The starting design is a 64-residue minibinder that lays its second helix across a bacterial L,D-TPase catalytic domain-containing protein, with further contacts from its first helix and a loop.

Target: MKEELNKAGVCILASVWLCGCASHAASPSSLQADKVVVAKGQRVLVLMSKENVLKTYHVALGKQPKGPKMREGDGKTPEGRYVIDSRNAKSRFHLALHISYPNADAQNARKLGVSPGGDIMIHGLPSGWGWMGALHTKWDWTDGCIAVTNAEIEEIWRAVPNGTPIEIRP

Starting design: MEALIRFLEYHIRMYEQFLEEAPRRAARRARGPDPEEPWGEAEDAEERAFLEALIRELIKAILQ

Here is the predicted structure of the unmutated complex.
Amino acid sequence: MKEELNKAGVCILASVWLCGCASHAASPSSLQADKVVVAKGQRVLVLMSKENVLKTYHVALGKQPKGPKMREGDGKTPEGRYVIDSRNAKSRFHLALHISYPNADAQNARKLGVSPGGDIMIHGLPSGWGWMGALHTKWDWTDGCIAVTNAEIEEIWRAVPNGTPIEIRP
Amino acid sequence: MEALIRFLEYHIRMYEQFLEEAPRRAARRARGPDPEEPWGEAEDAEERAFLEALIRELIKAILQ
Repeated sequence: MKEELNKAGVCILASVWLCGCASHAASPSSLQADKVVVAKGQRVLVLMSKENVLKTYHVALGKQPKGPKMREGDGKTPEGRYVIDSRNAKSRFHLALHISYPNADAQNARKLGVSPGGDIMIHGLPSGWGWMGALHTKWDWTDGCIAVTNAEIEEIWRAVPNGTPIEIRP
Repeated sequence: MEALIRFLEYHIRMYEQFLEEAPRRAARRARGPDPEEPWGEAEDAEERAFLEALIRELIKAILQ
């Protein structure tokens, strides 16, 4: 009698713990990227973890998308290796992640005696324009930032903490 | 056609309002750092770029 009640209690507790563990194990909304890759030629931003692709997004780039950013105002999206160094939840572009441009690669603009520019971001759409969705990626319109939809920047925001490396390839 | 022209007119008015408010935004930034707008000048440039691109694409659509 006692032993049967104890076994029943253990089975119930074990079932609860197994259900709890299962609930813990599969939370896709907690995706974490350890690297961001932007392939400018393909107009994609890729979230990576341990060399696996987590998610791919179509992007709009700077209005002069070929080649690395060399100076302020050139309409180019930078190329090279950077980090996500700060974030703004109150951006006029919904959410914004700041890229650590300029870095050592951008010092070439300083050697040329010109400003490299700065404040390159990954961001959504302007306030009131979220309804456009992916339509905005039909052309490259930025001054050098990387633009996605509002839903997409929300996903990226959750997946990409400060300090995450970003590589922007041709 | 008429819907596209009204859409273009709406966006031109929005662009004009954005430009009209630019001196006030710059004046606010000149008063000191704003933690809610740490990249205000860059975001002004981005919003201008967006509005100009949209107007250009609407004009192209009307003229095709």

In the binder's loop, W39 rests against target S86, R87, N88, H98, D119 and M121. Along helix 2, E43, D44 and E47 form salt bridges with target R92, E46 reaches the target backbone at D143 and C145, and F50 meets target P126, W129, M132 and W141. Helix 1 sets F7 against target W131 and H11 against target W129. All structures and binding effects here are computed, and none has been checked by experiment.

Once W39F+E43Y+E46L is in the sequence, predicted affinity is far lower. The mutant cannot be placed reliably, so only the old contacts guide us. The loop ring at 39 shrinks, while helix 2 gives up the carboxylates that engaged target S91, R92 and the backbone near C145. Any of these losses could be responsible.

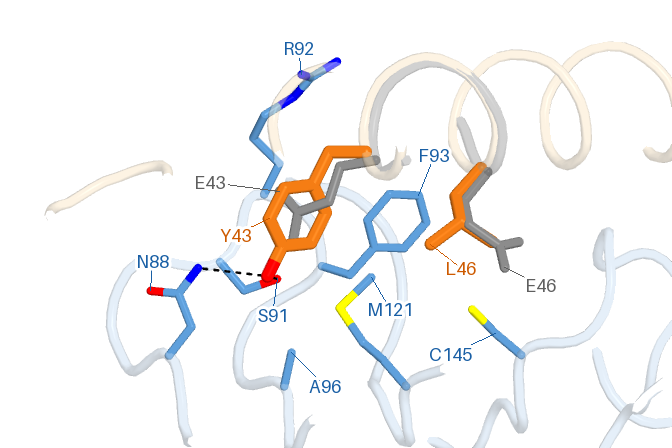
E43Y and E46L beside target S91, R92, F93 and C145, with old side chains in gray, new ones in orange and target residues in blue. These views use one predicted model apiece and draw its polar contacts as dashes; the discussion ignores those that don't recur across predictions.

If F50N is tested, it is expected to come out far behind the running best, still the starting design. No dependable binding mode emerges. A small polar amide is probably a poor substitute for a ring covering the nonpolar surface of target P126, W129, M132 and W141.

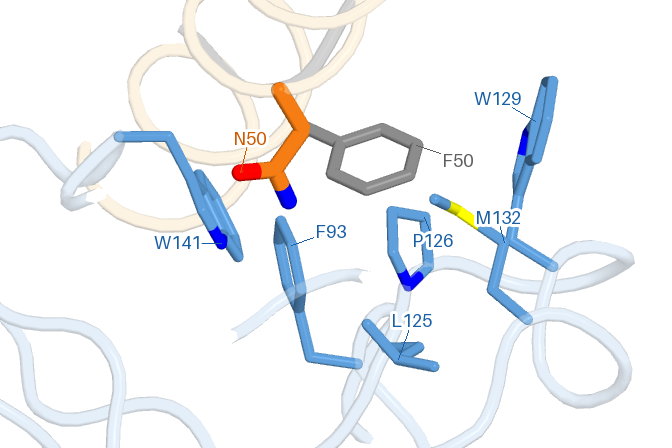
F50N overlaid on the starting pose, with target P126, W129, M132 and W141.

Introducing F7L is predicted to lower binding sharply. Phenylalanine on helix 1 leans on target W131, whereas the leucine mutant has no well-defined placement. Leucine is also hydrophobic, so the size or flat face of the ring may be what matters.

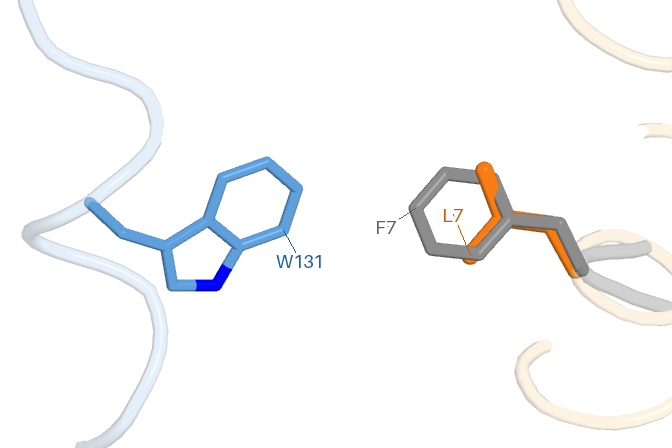
F7L overlaid on the starting pose, beside target W131.

The model says M14R+E36D+A49S strengthens the interface. On helix 1, R14 grazes target W129, where methionine had no lasting contact. In the loop, D36 keeps the salt bridge to target K90 and adds a backbone hydrogen bond with target N88. On helix 2, S49 stays against target T142 and offers its hydroxyl to target K63. These polar contacts plausibly outweigh the backbone hydrogen bond lost between binder E43 and target R92, though no single change can take the credit. All three are carried forward in the running best.

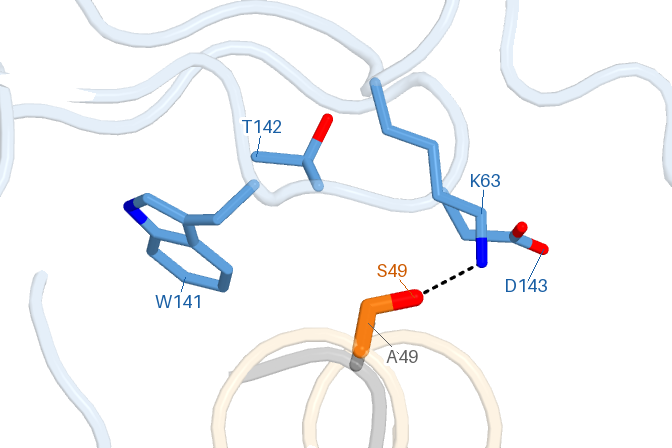
A49S with target K63, W141, T142 and D143.

Model output for R25M: greatly impaired binding. R25 on helix 1 lies near target R92, so removing a positive charge might seem helpful, yet the mutant's position on the target becomes uncertain. The contacts do not explain this result.

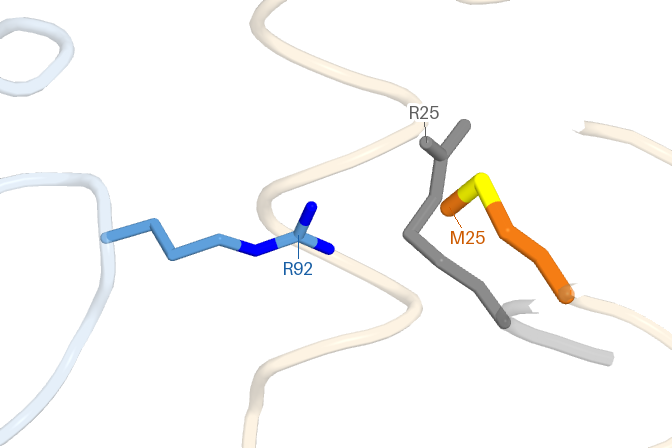
R25M overlaid on the earlier pose, near target R92.

With A22M in the sequence, computed affinity is about the same. Neither side chain at this helix 1 position touches the target consistently, and binder R29 comes near the like-charged target R92 at no evident cost. The running best keeps alanine.

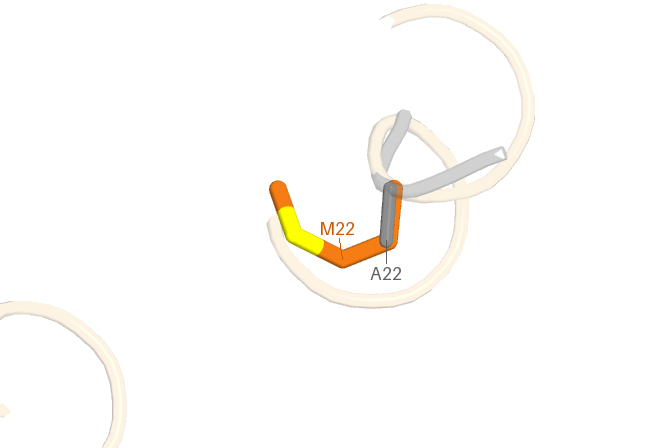
A22M, with no target residue near enough to be drawn.

If D44E is tested, it is predicted to fall behind the running best. Either acid on helix 2 pairs with target R92, but with glutamate, binder E43 loses its own salt bridge there. Binder P38 and S49 also stop packing against target N88 and T142, respectively. The extra methylene may disturb how the neighboring acids share one arginine.

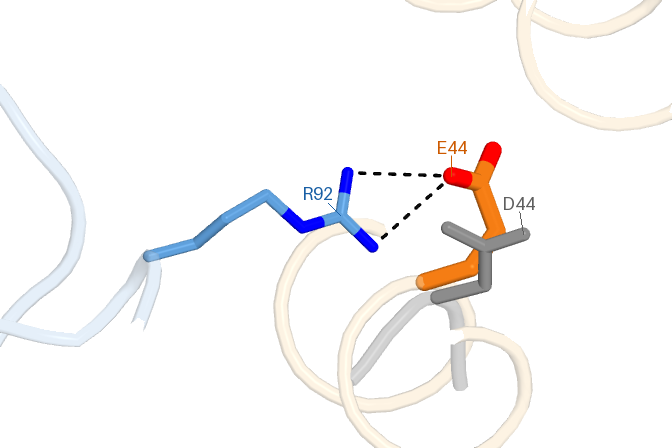
D44E beside target R92.

Introducing E46I lowers modeled binding. Isoleucine still fits against target F93 and C145 and reaches W141, but cannot supply glutamate's hydrogen bonds to target H123 and the D143 backbone. Binder S49 picks up contacts, while D36 and W39 shed some. This site seems to need a hydrogen-bond acceptor as well as bulk.

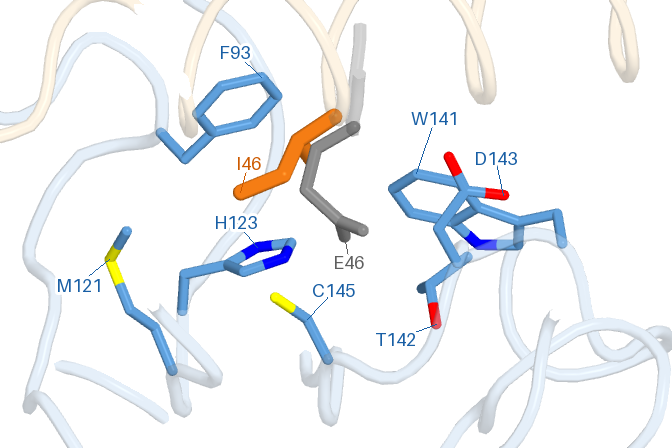
E46I among target F93, H123, W141, D143 and C145.

According to the model, F50Y weakens the interface severely. It yields no trustworthy complex to inspect. Tyrosine differs only by a hydroxyl, which may be crowded or left without a partner among target P126, W129, M132 and W141.

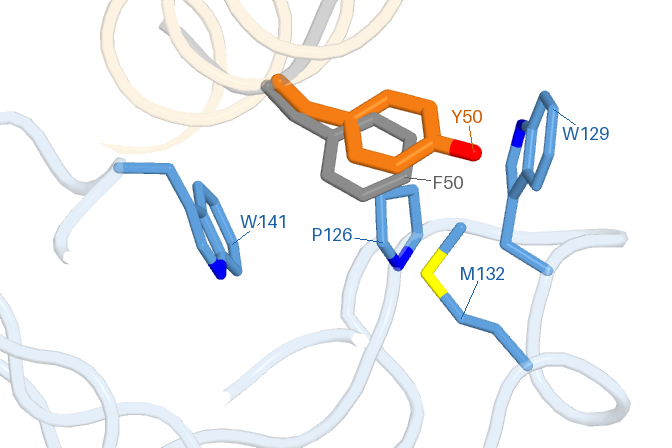
F50Y overlaid on the earlier pose, with target P126, W129, M132 and W141.

For F50W, the model's output is improved binding. Tryptophan meets the same target residues as phenylalanine, P126, W129, M132 and W141. Elsewhere, binder E43 settles against target R92 and binder E52 gains a salt bridge to target K63. Taken with asparagine and tyrosine, this suggests a patch that welcomes a broad, mostly nonpolar ring but tolerates an amide or hydroxyl tip poorly. F50W joins the running best.

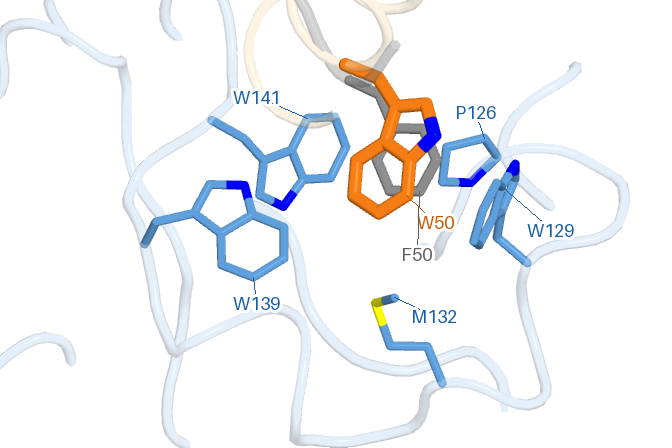
F50W among target P126, W129, M132, W139 and W141.

Once D36Q is in place, affinity is expected to be lower. The loop aspartate lies against target K90 in a salt bridge, whereas neutral glutamine only brushes it. Binder P38 and E43 also lose touch with target N88 and M121, respectively. The charge probably helps hold the loop on the target.

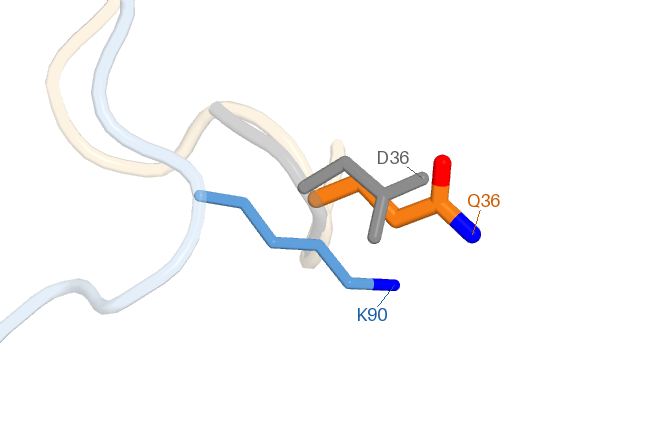
D36Q beside target K90.

Put to the test, P38L is predicted to finish far behind the running best. The loop proline contacts target N88, and the leucine mutant cannot be positioned with confidence. Proline restricts the backbone, so it may shape the loop that presents its neighbor W39.

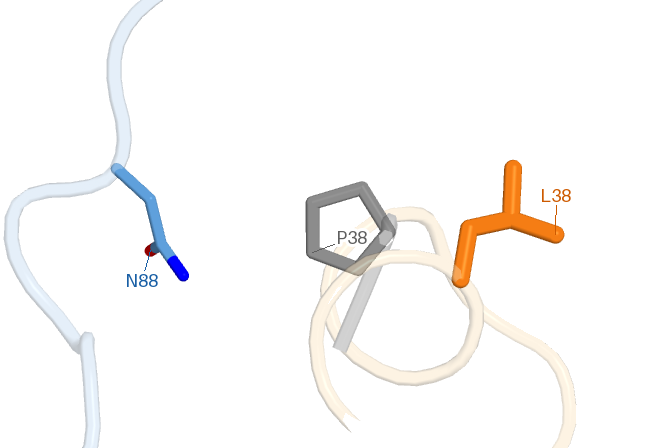
P38L beside target N88.

Introducing S49H is expected to lower binding. In the running best, the serine now hydrogen-bonds to the backbone of target W141 and T142. Histidine touches target K63, T142 and D143 but makes neither bond. Binder E52 loses its salt bridge, and binder E46 comes close to the negative charge of target D143. The ring may be too bulky for this close approach.

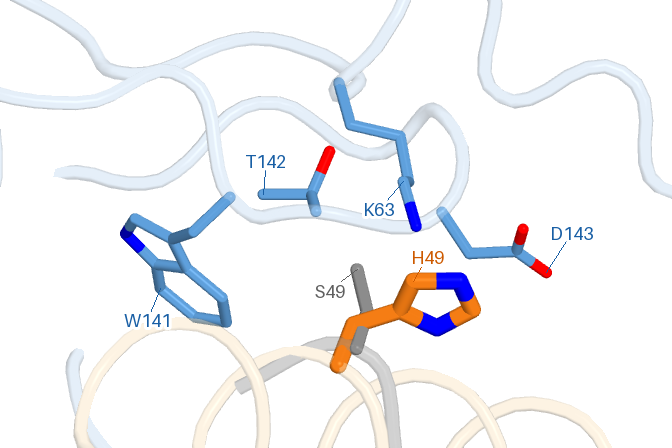
S49H with target K63, W141, T142 and D143.

The model says F7W+E43L+E57L weakens the interface. Binder position 7 has no stable contact with either ring in this comparison, and position 57 on helix 2 stays against target W139. L43 still touches target F93 and M121 but gives up the hydrogen bonds to target S91 and R92, along with the salt bridge. That is the likeliest cost, despite some contacts gained elsewhere, although the combined changes leave it unproven.

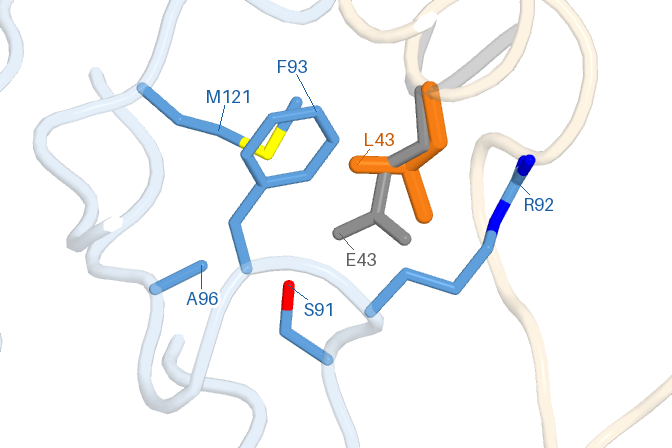
E43L with target S91, R92, F93 and M121.

Model output for D44Q+E46S+E57A: severely impaired binding. With no reliable placement, we reason from what helix 2 surrenders: the charge paired with target R92, the carboxylate reaching target H123 and D143, and the side chain lying on target W139. Their shares of the loss cannot be separated.

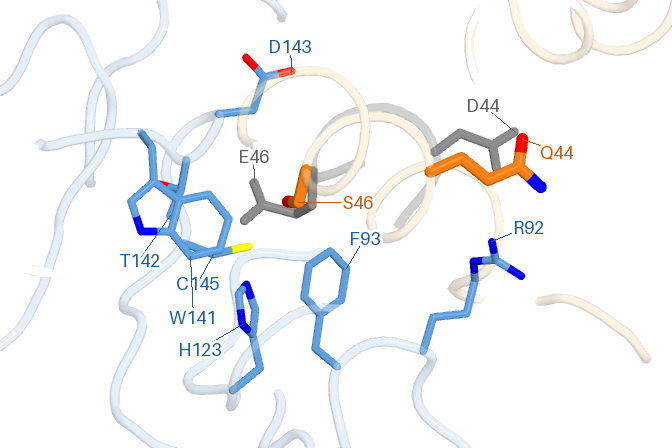
E46S and D44Q with target R92, F93, H123, D143 and C145.

Once H11T is in the sequence, predicted affinity is higher. Threonine contacts target W129 as histidine did, and the gains appear around it on helix 1. Binder F7 regains target W131, Y10 reaches target W129, and R14 hydrogen-bonds to the backbone of target S127. A smaller side chain may let this helix sit closer, although binder E43, A45 and E46 lose some packing. H11T is kept.

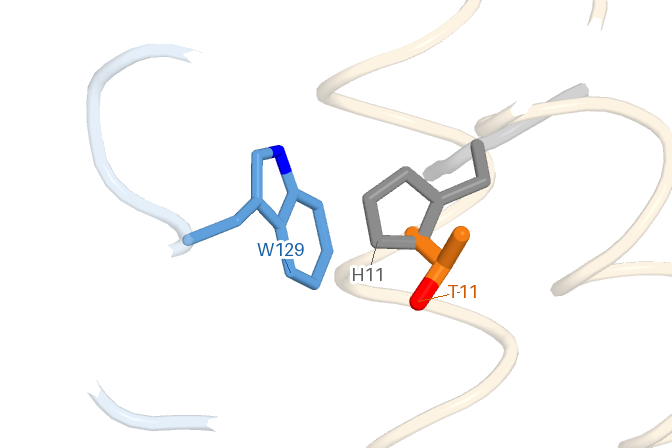
H11T beside target W129.

The best design overall carries H11T+M14R+E36D+A49S+F50W. It is predicted to bind far better than the starting design, and its interface is modeled with confidence.

Final design: MEALIRFLEYTIRRYEQFLEEAPRRAARRARGPDPDEPWGEAEDAEERSWLEALIRELIKAILQ

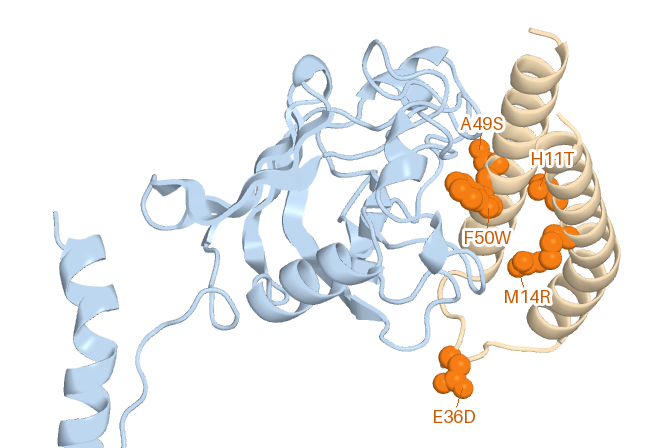
The final complex, with the target in pale blue, the binder in pale orange and side chains that differ from the start as orange spheres.

Against this target, the predictions favor a binder that covers the tryptophan-rich surface while keeping specific polar contacts. Binder position 50 does best as tryptophan, facing target P126, W129, M132 and W141. Helix 1 extends that cover with phenylalanine at 7 and a compact threonine at 11. In the loop, the favored arrangement has aspartate at 36 for target K90, proline at 38 and tryptophan at 39, though W39 was never changed alone.

On helix 2, the predictions favor acids around target R92, with the shorter aspartate at 44, then glutamate at 46 for target H123 and the D143 backbone, and a small hydrogen-bonding serine at 49. They argue against asparagine or tyrosine at 50, leucine at 7 or 38, histidine at 49, and neutral replacements for the acids at 36, 46 and probably 43. They also favor keeping arginine at 25, even with a like charge nearby.